# Reading an antibody interface on a bacterial HEPN domain protein

The target was a bacterial HEPN domain-containing protein, possibly one domain of a longer chain. Its site combined a helical surface with neighbouring loops and offered both polar and hydrophobic side chains.

Target sequence: MPDIDAARLFLTAGQRDLQALGNMLDAQAFPLEIFGFHAQQAVEKCLKSRLALAGREIPRSHNIRHLIVLLEEAGITADNLWDLVSLTAFAVQFRYESFEALDDDLDRPALFARIQGLVASCEGLLGE

Starting antibody Fv: VH: QVQLQQPGAELVKPGASVKLSCKASGYTFTEFNMHWVKQRPGRGLEWIGRIIPAVGAAAYNEKFKSKATLQVDKPSSTAYMQLSSLTSEDSAVYYCAREDIDYSSLFAYWGQGTTLTVSS VL: QAVVTQESALTTSPGETVTLTCRSSTGAVTRGNDPNWVQEKPDHLFTGLIGGTSNRNPGVPARFSGSLIGDKAALTITGGQTEDEAIYFCALVYNGRIVFGGGTKLTVL

Here is the predicted structure of the unmutated complex.
């Protein structure tokens, strides 16, 4: 059975993470690990929202690969999501100290736009 | 099968630098963080630092901030640690170890270690 | 700076239960310290056993369990085997930094 209430709760959480990302595009103002954490959380929440809409059990996993596999097992096309699996590296390390300076090569505007598209797709599925 | 492949040994002179490698296979290299660990005989383990391969950013144990530099090469799925201004105190076995987030495991998989000998 | 303390050596027998402990100089060990346990066997063979206090890594035998006991992290080997003779390290996290204990040499006689 689709769980519309759970899907909306996950989407709302993902929208909050997306809003945070939009305010963190300046790499000099915001540490990489904080931006990366919210990026990972936004994607995780969107995938969990889609699993809830498919009536699937929602794992407690932060592993994006695992969530994509579960979507595919539910018959949901996920071919365009595999580029996001590397965000898993940002999960849970944000309970720890900031990473120290090397110039990172993360394109924050591009990643923000990518995640904005994912959130918009989830909004469409819920009639938002 | 996750594997972390390290050279068995390196012999270097005091004052030089060395770049130790850790070639990863059996998983998507950028998905999980990599740690480096030092072991001297009879002295246990010391955590050197952690690198995020997706972006190349690293965090260090304060003791090693002026000694070690962590890097990655994404196309070859290889993590590197450069050690500078080598002294006899740097003679040790050095390991890479990969995290596994689903078990909150900091050191789930280990390389076999590289024995570094700093000798005049 | 935080010091992580383990028993230097313990002896057990096949079939017996043994518990190794991991103490923090800063106070009680909590889940926030993310206790991890690692096994070293001869020829530098390291295996991650436990993460996040109690989560067994894939392929780790069920006789290994992690917990918090009193103010310490603990690794319990229930029904120990001769192959469990090894050095066991715990690691604790403090503000993103990782500190290893000195290691416990477990002898199985």
């Amino acid at each position: 059975m689709p769980d519309i209430d759970a899907a909306r709760l996950f989407l709302t959480a993902g929208q909050r993470d997306l809003q945070a990302l939009g305010n963190m595009l300046d790499a000099q103002a915001f540490p990489l690990e904080i931006f990366g954490f919210h990026a990972q959380q936004a994607v995780e929440k969107c995938l969990k929202s889609r699993l809830a809409l498919a009536g699937r059990e929602i794992p407690r996993s932060h592993n994006i690969r695992h969530l994509i596999v579960l979507l595919e097992e539910a018959g949901i096309t996920a071919d365009n999501l595999w580029d996001l699996v590397s965000l898993t590296a940002f999960a849970v390390q944000f309970r720890y100290e900031s990473f120290e300076a090397l110039d990172d090569d993360l394109d924050r505007p591009a990643l923000f736009a990518r995640i904005q598209g994912l959130v918009a797709s989830c909004e469409g599925l819920l009639g938002e | 099968q996750v594997q972390l492949q390290q050279p068995g040994a390196e012999l270097v002179k005091p004052g030089a630098s060395v770049k130790l490698s850790c070639k990863a296979s059996g998983y998507t290299f950028t998905e999980f963080n990599m740690h480096w660990v030092k072991q001297r005989p009879g002295r246990g383990l010391e955590w050197i630092g952690r690198i995020i391969p997706a972006v190349g950013a690293a965090a260090y144990n304060e003791k090693f901030k002026s000694k070690a530099t962590l890097q990655v090469d994404k196309p070859s799925s290889t993590a590197y640690m450069q050690l500078s201004s080598l002294t006899s105190e740097d003679s040790a076995v050095y390991y890479c170890a990969r995290e596994d987030i689903d078990y909150s495991s900091l050191f789930a998989y280990w390389g076999q270690g590289t024995t570094l000998t700093v000798s005049s | 700076q935080a010091v992580v303390t383990q028993e230097s050596a313990l002896t057990t027998s096949p079939g017996e239960t043994v518990t190794l402990t991991c103490r923090s100089s800063t106070g009680a060990v909590t889940r926030g310290n993310d206790p991890n346990w690692v096994q070293e066997k001869p020829d530098h063979l390291f295996t991650g056993l436990i993460g996040g206090t109690s989560n067994r890594n894939p392929g780790v035998p069920a006789r290994f369990s992690g917990s918090l006991i009193g103010d310490k992290a603990a690794l319990t080997i229930t029904g120990g085997q001769t192959e469990d003779e090894a050095i066991y390290f715990c690691a604790l996290v403090y503000n993103g930094r990782i500190v290893f204990g000195g290691g416990t040499k477990l002898t199985v006689l």

The structures here were computed, so every effect on binding is a prediction rather than a measurement. Numbering runs sequentially along each chain. Binder residues carry VH or VL, and unprefixed residues belong to the target. Each step was made on the best design so far, called the reference, and compared with it.

## The VH loops and CDR-L3

Step 1 was VH A58K, at a CDR-H2 alanine whose backbone hydrogen-bonded to that of target E100. The verdict was a probable impairment of binding, and a large one. The variant could not be placed reliably on the target. Lysine can make the same backbone bond, so that contact did not explain the loss.

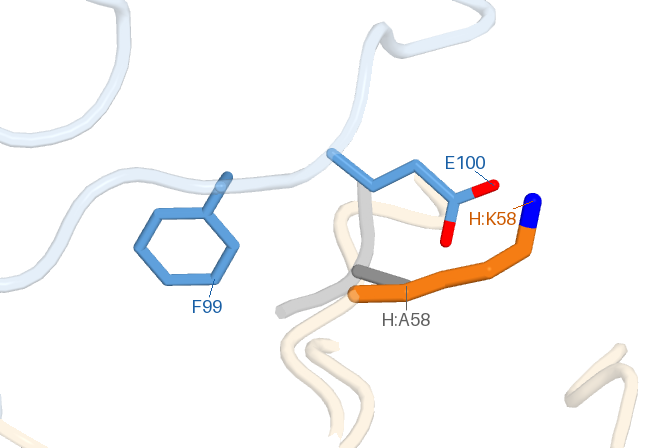
VH A58K beside target F99 and E100, with the old side chain gray, the new one orange and target residues blue. Here and below, any dashes link polar atoms that lie close in one sampled model; only those that persist from model to model count as bonds in the text.

Step 2 was VH D102K + VL N95H. The CDR-H3 aspartate hydrogen-bonded to S61 and N63 and rested against N63, while the VL asparagine grazed Y96 and E97. As a result of the pair, predicted affinity fell sharply. No dependable pose emerged. Charge reversal at a hydrogen-bonding position was a plausible cause, though the changes were not separated.

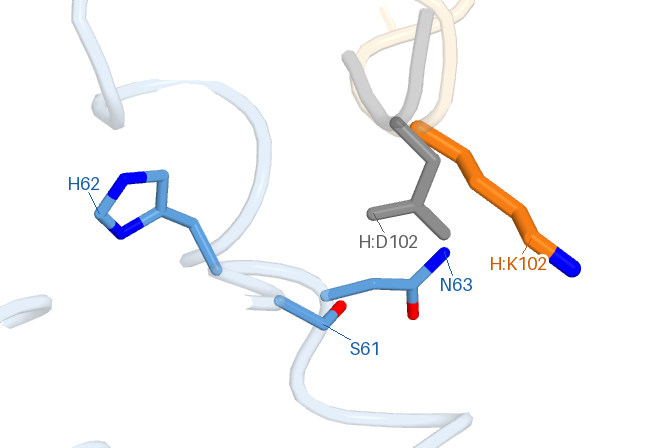
VH D102K laid onto the earlier pose, near target S61, H62 and N63.

Step 3 tried VH E31Q in CDR-H1. The glutamate formed a salt bridge with R65, lay against V85 and shared a backbone hydrogen bond with A89. Computed affinity afterwards stood far below that of the reference. The binding geometry was uncertain, but glutamine keeps roughly the shape without the charge, which pointed to the salt bridge.

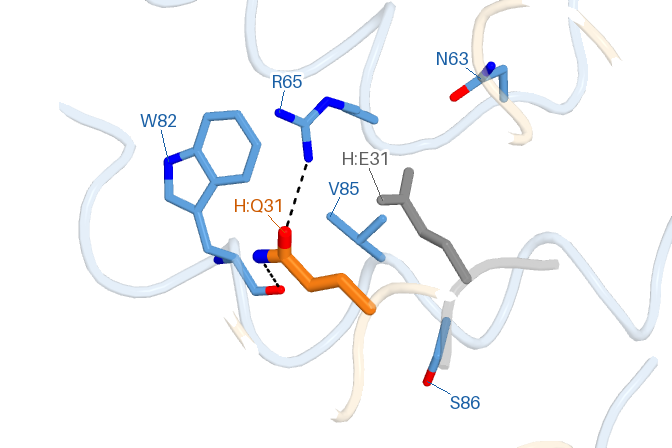
VH E31Q with target R65, V85 and S86.

Step 4 combined VH V55I + VH A58T. The valine sat against L32, F90 and L106, and the alanine made the backbone bond to E100. According to the prediction, this variant bound far worse than the reference. Its placement was unresolved. Extra bulk at either position may have crowded CDR-H2.

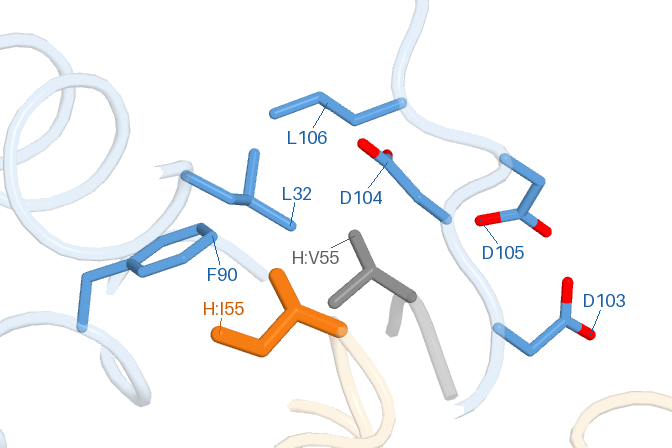
VH V55I among target L32, F90 and L106.

Step 5, VH D102S, replaced the aspartate bonded to S61 and N63. Our model suggested that it severely hindered recognition of the target. There was no trustworthy pose to inspect, but a short, neutral hydroxyl probably could not stand in for the carboxylate.

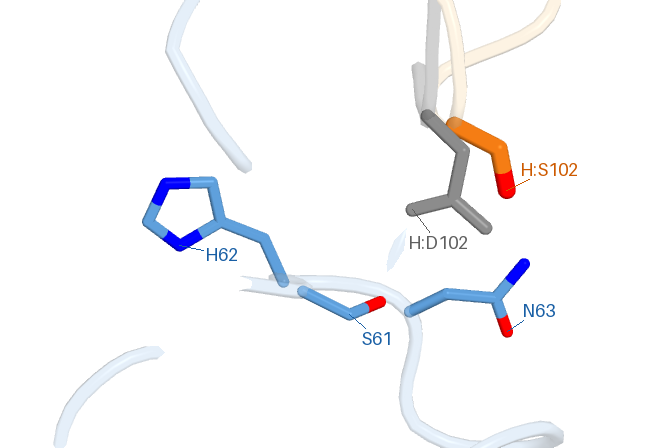
VH D102S overlaid on the earlier pose, with target S61, H62 and N63.

Step 6 was VH T30H, at a CDR-H1 threonine that hydrogen-bonded to S86. By the model's reckoning, the variant was a much weaker binder than the reference. It had no well-defined position on the target. The larger ring perhaps could not reproduce the hydroxyl's close approach.

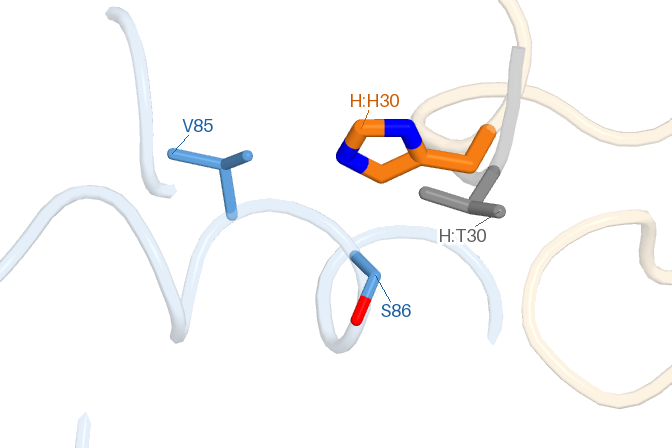
VH T30H next to target V85 and S86.

Step 7 made VL G96L + VL R97K in CDR-L3. The glycine brushed E97, and the arginine had no persistent target contact. The effect on binding: a probable, severe impairment. No reliable complex formed in the model, and the sparse original contacts did not explain why. Losing glycine's flexibility might have distorted the loop, but neither change was tested alone.

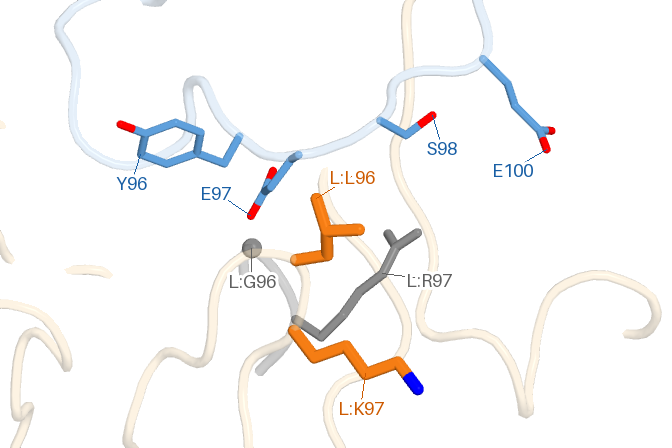
VL G96L + VL R97K near target Y96, E97, S98 and E100.

Step 8, VH E31Y, exchanged the glutamate that paired with R65 and contacted V85 and A89. As a result, expected affinity dropped steeply. The new contacts could not be established. Tyrosine, like glutamine, is neutral, which strengthened the inference that R65 needed an acidic partner.

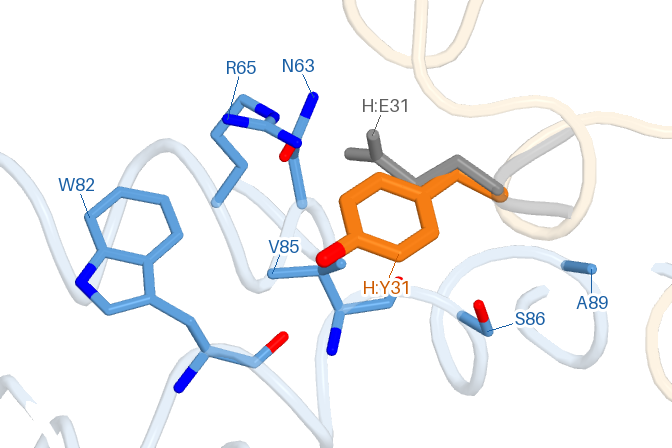
VH E31Y placed on the earlier pose, beside target R65, V85 and A89.

## Around target Y96, N63 and F90

Step 9 was VH R50I, at a CDR-H2 arginine that only skimmed Y96 and F99. Predicted affinity after the change stood above that of the reference. The isoleucine packed against both rings, while VH W47 gained contact with Y96 and VH N33 settled against A89. A compact hydrocarbon probably suited this aromatic patch better than a long, charged side chain that is costly to bury. This variant became the reference.

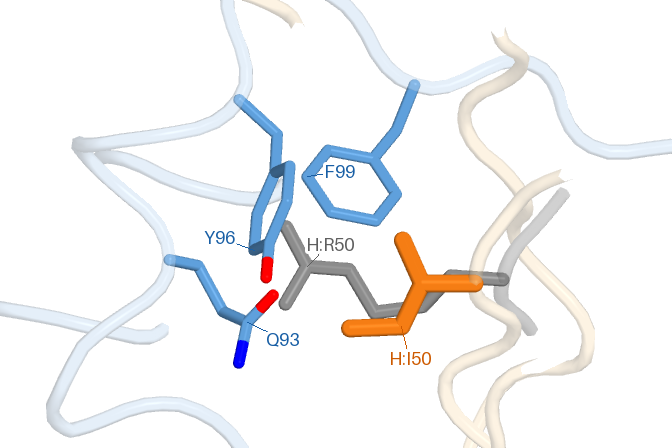
VH R50I facing target Q93, Y96 and F99.

Step 10 tried VH D102Y at the aspartate hydrogen-bonded to S61 and N63. According to the prediction, the variant bound much worse than the reference. No convincing pose was found. The bulky phenol was presumably a poor substitute for a compact, charged hydrogen-bond acceptor.

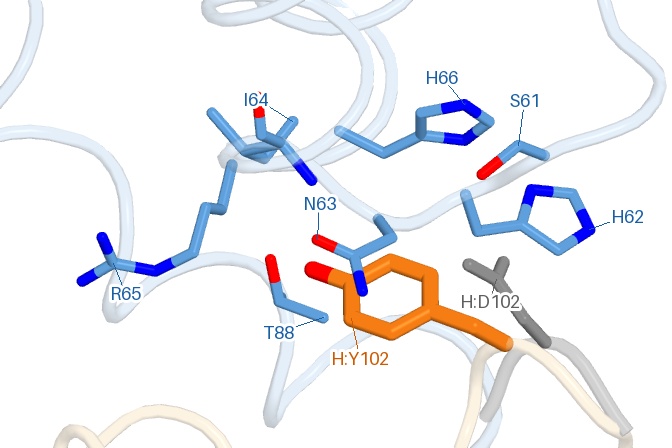
VH D102Y superimposed on the earlier pose, near target S61, H62, N63 and H66.

Step 11, VH V55N, altered the valine nestled against L32, F90 and L106. Our model suggested that it greatly hindered recognition. The pose was uncertain, but an amide among those hydrophobic residues would likely shed water without finding replacement hydrogen bonds.

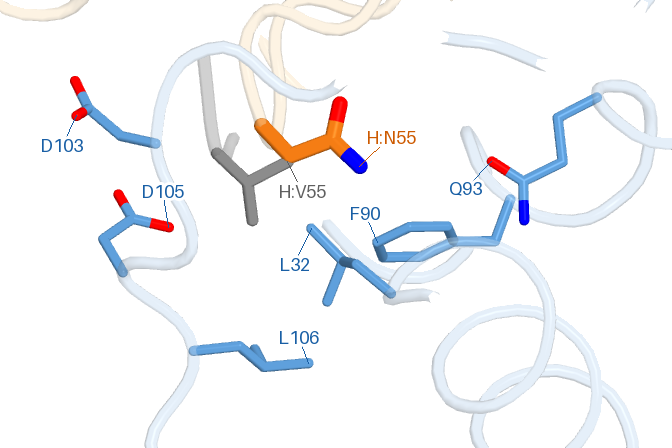
VH V55N with target L32, F90 and L106.

Step 12 was VH D102L, again at the partner of S61 and N63. By the model's reckoning, this was a far weaker binder than the reference. It could not be positioned with confidence. Leucine resembles aspartate in outline, so together with the lysine, serine and tyrosine variants, it implied that the carboxylate itself mattered.

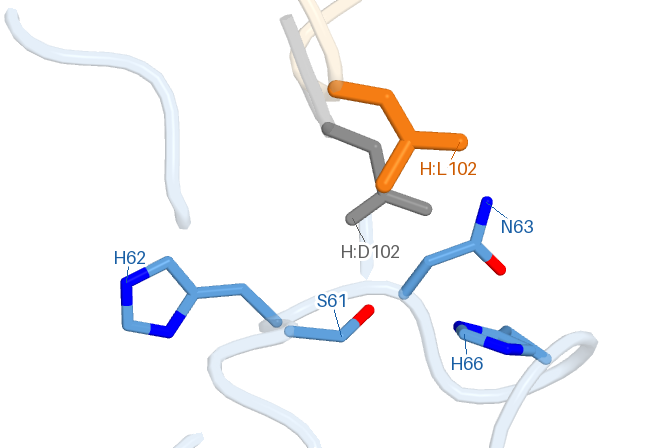
VH D102L beside target S61, H62, N63 and H66.

## The stretch from target S86 to Y96

Step 13 made VH N33I. This CDR-H1 asparagine leaned on A89 and hydrogen-bonded to its backbone. For binding, it was a probable wash. The isoleucine made only glancing contact with A89 and V92, suggesting that the hydrogen bond had offered little net benefit. The change was not kept.

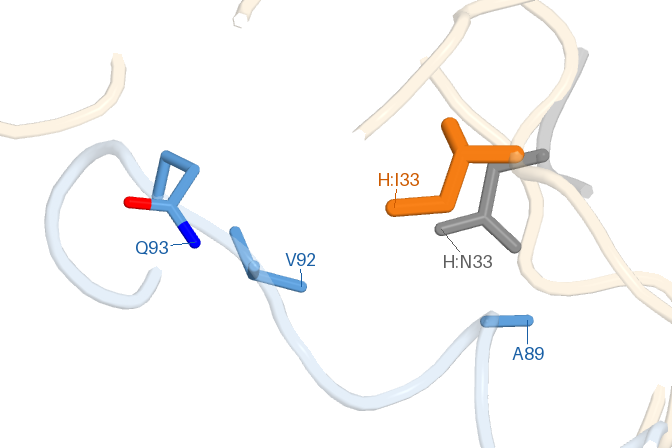
VH N33I near target A89, V92 and Q93.

Step 14, VL I98V, shortened a CDR-L3 isoleucine that lay against Y96. Predicted affinity held about level. The valine scarcely reached Y96, while VH D102 gained packing against S61 and a hydrogen bond to the H62 backbone. These shifts may have cancelled out or simply mattered little. The reference stayed as it was.

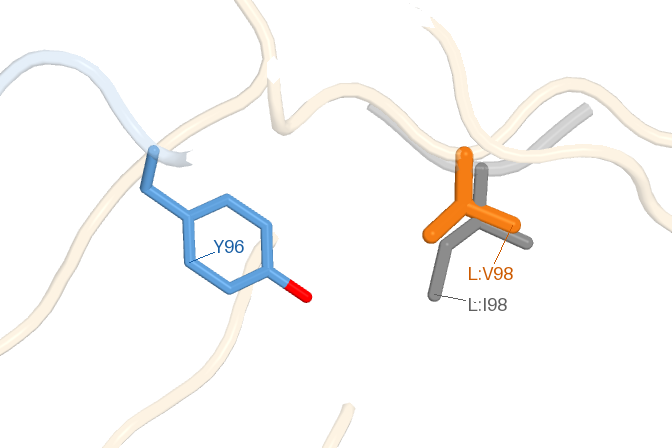
VL I98V beside target Y96.

Step 15 was VH I101V, at a CDR-H3 isoleucine that rested on A91 in the reference. Modelled affinity afterwards stood above that of the reference. The valine contacted T88, A91 and V92. VH D102 gained packing against S61 and a bond to the H62 backbone, and VL D34 met R95, although VH N33 lost its packing with A89 and VH V55 with L106. Trimming one carbon may have let the loop seat more snugly. The change was carried forward.

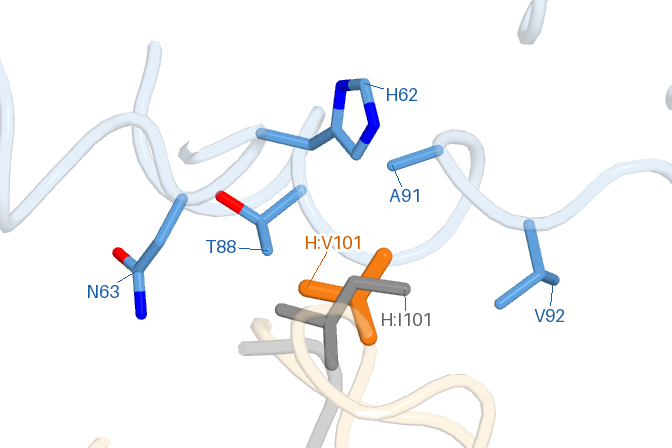
VH I101V among target H62, T88, A91 and V92.

Step 16, VH V101F, replaced that valine against T88, A91 and V92. According to the prediction, the variant bound far worse than the reference. The ring still touched T88 and A91 and traded V92 for A89, which alone hardly explained so large a drop. With valine ahead of isoleucine and phenylalanine well behind, limited space was the likely reason.

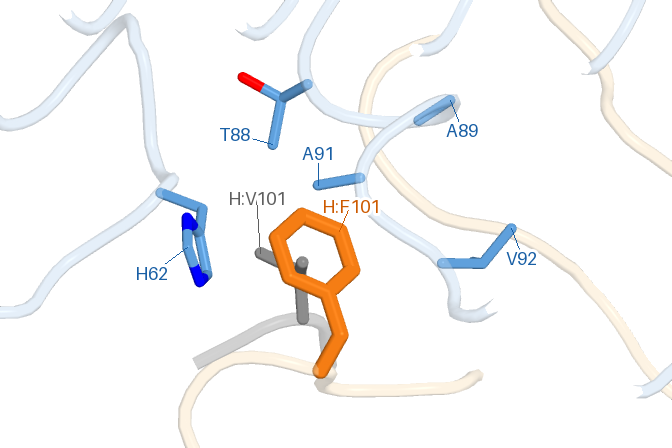
VH V101F with target T88, A89, A91 and V92.

Step 17 combined VH A54F + VH D100E. The CDR-H2 alanine lightly touched S86 and D105, and the CDR-H3 aspartate had no lasting target contact. Our model suggested that the pair enhanced recognition. The phenylalanine packed against S86, F90 and L106, while VH E100 still lacked a steady target partner. VH V101 gained contact with H62, and a salt bridge between VH K65 and target E100 disappeared. Fuller coverage of the hydrophobic patch was a plausible reason, but neither change was isolated. Both were kept.

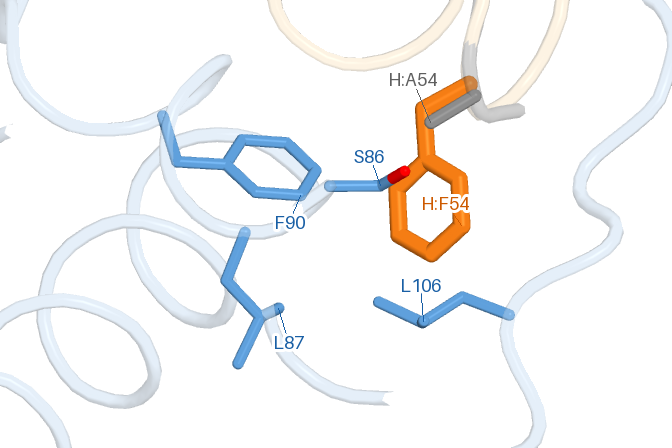
VH A54F beside target S86, L87, F90 and L106.

## The interface as a whole

The best design carried VH R50I + VH A54F + VH D100E + VH I101V. It was predicted to bind far better than the starting Fv, with a confidently modelled interface.

Final sequence: VH: QVQLQQPGAELVKPGASVKLSCKASGYTFTEFNMHWVKQRPGRGLEWIGIIIPFVGAAAYNEKFKSKATLQVDKPSSTAYMQLSSLTSEDSAVYYCAREEVDYSSLFAYWGQGTTLTVSS VL: QAVVTQESALTTSPGETVTLTCRSSTGAVTRGNDPNWVQEKPDHLFTGLIGGTSNRNPGVPARFSGSLIGDKAALTITGGQTEDEAIYFCALVYNGRIVFGGGTKLTVL

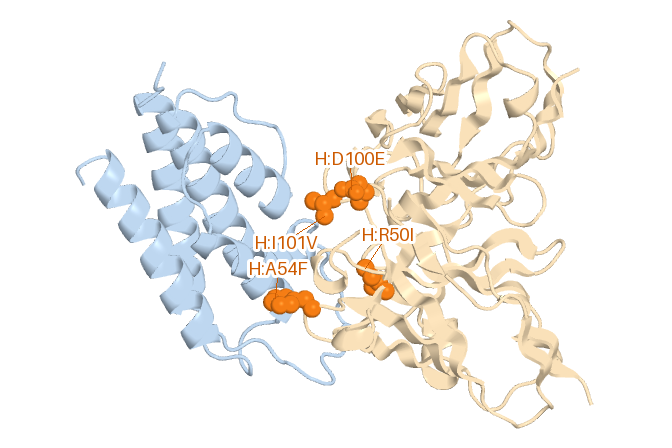
The whole final complex, with the target pale blue, the binder pale orange and side chains that differ from the start as orange spheres.

On the polar side of the site, the predictions favored glutamate at VH 31 opposite R65, threonine at VH 30 for S86, and aspartate at VH 102 against the loop from S61 to N63.

On the hydrophobic side, they favored isoleucine at VH 50 alongside VH W47 on Y96, valine at VH 55 against L32 and F90, and a small valine at VH 101 against H62, T88 and A91. VH I52 bridged F90 and F99 but was never varied. Phenylalanine at VH 54 was favored in company with VH D100E. VH 33 and VL 98 each tolerated the one replacement tried.

The predictions argued against removing the acids at VH 31 and VH 102, putting a ring at VH 30 or VH 101, or making VH 55 polar. They also favored keeping alanine at VH 58 and, on the evidence of one paired change, leaving VL G96 and VL R97 alone.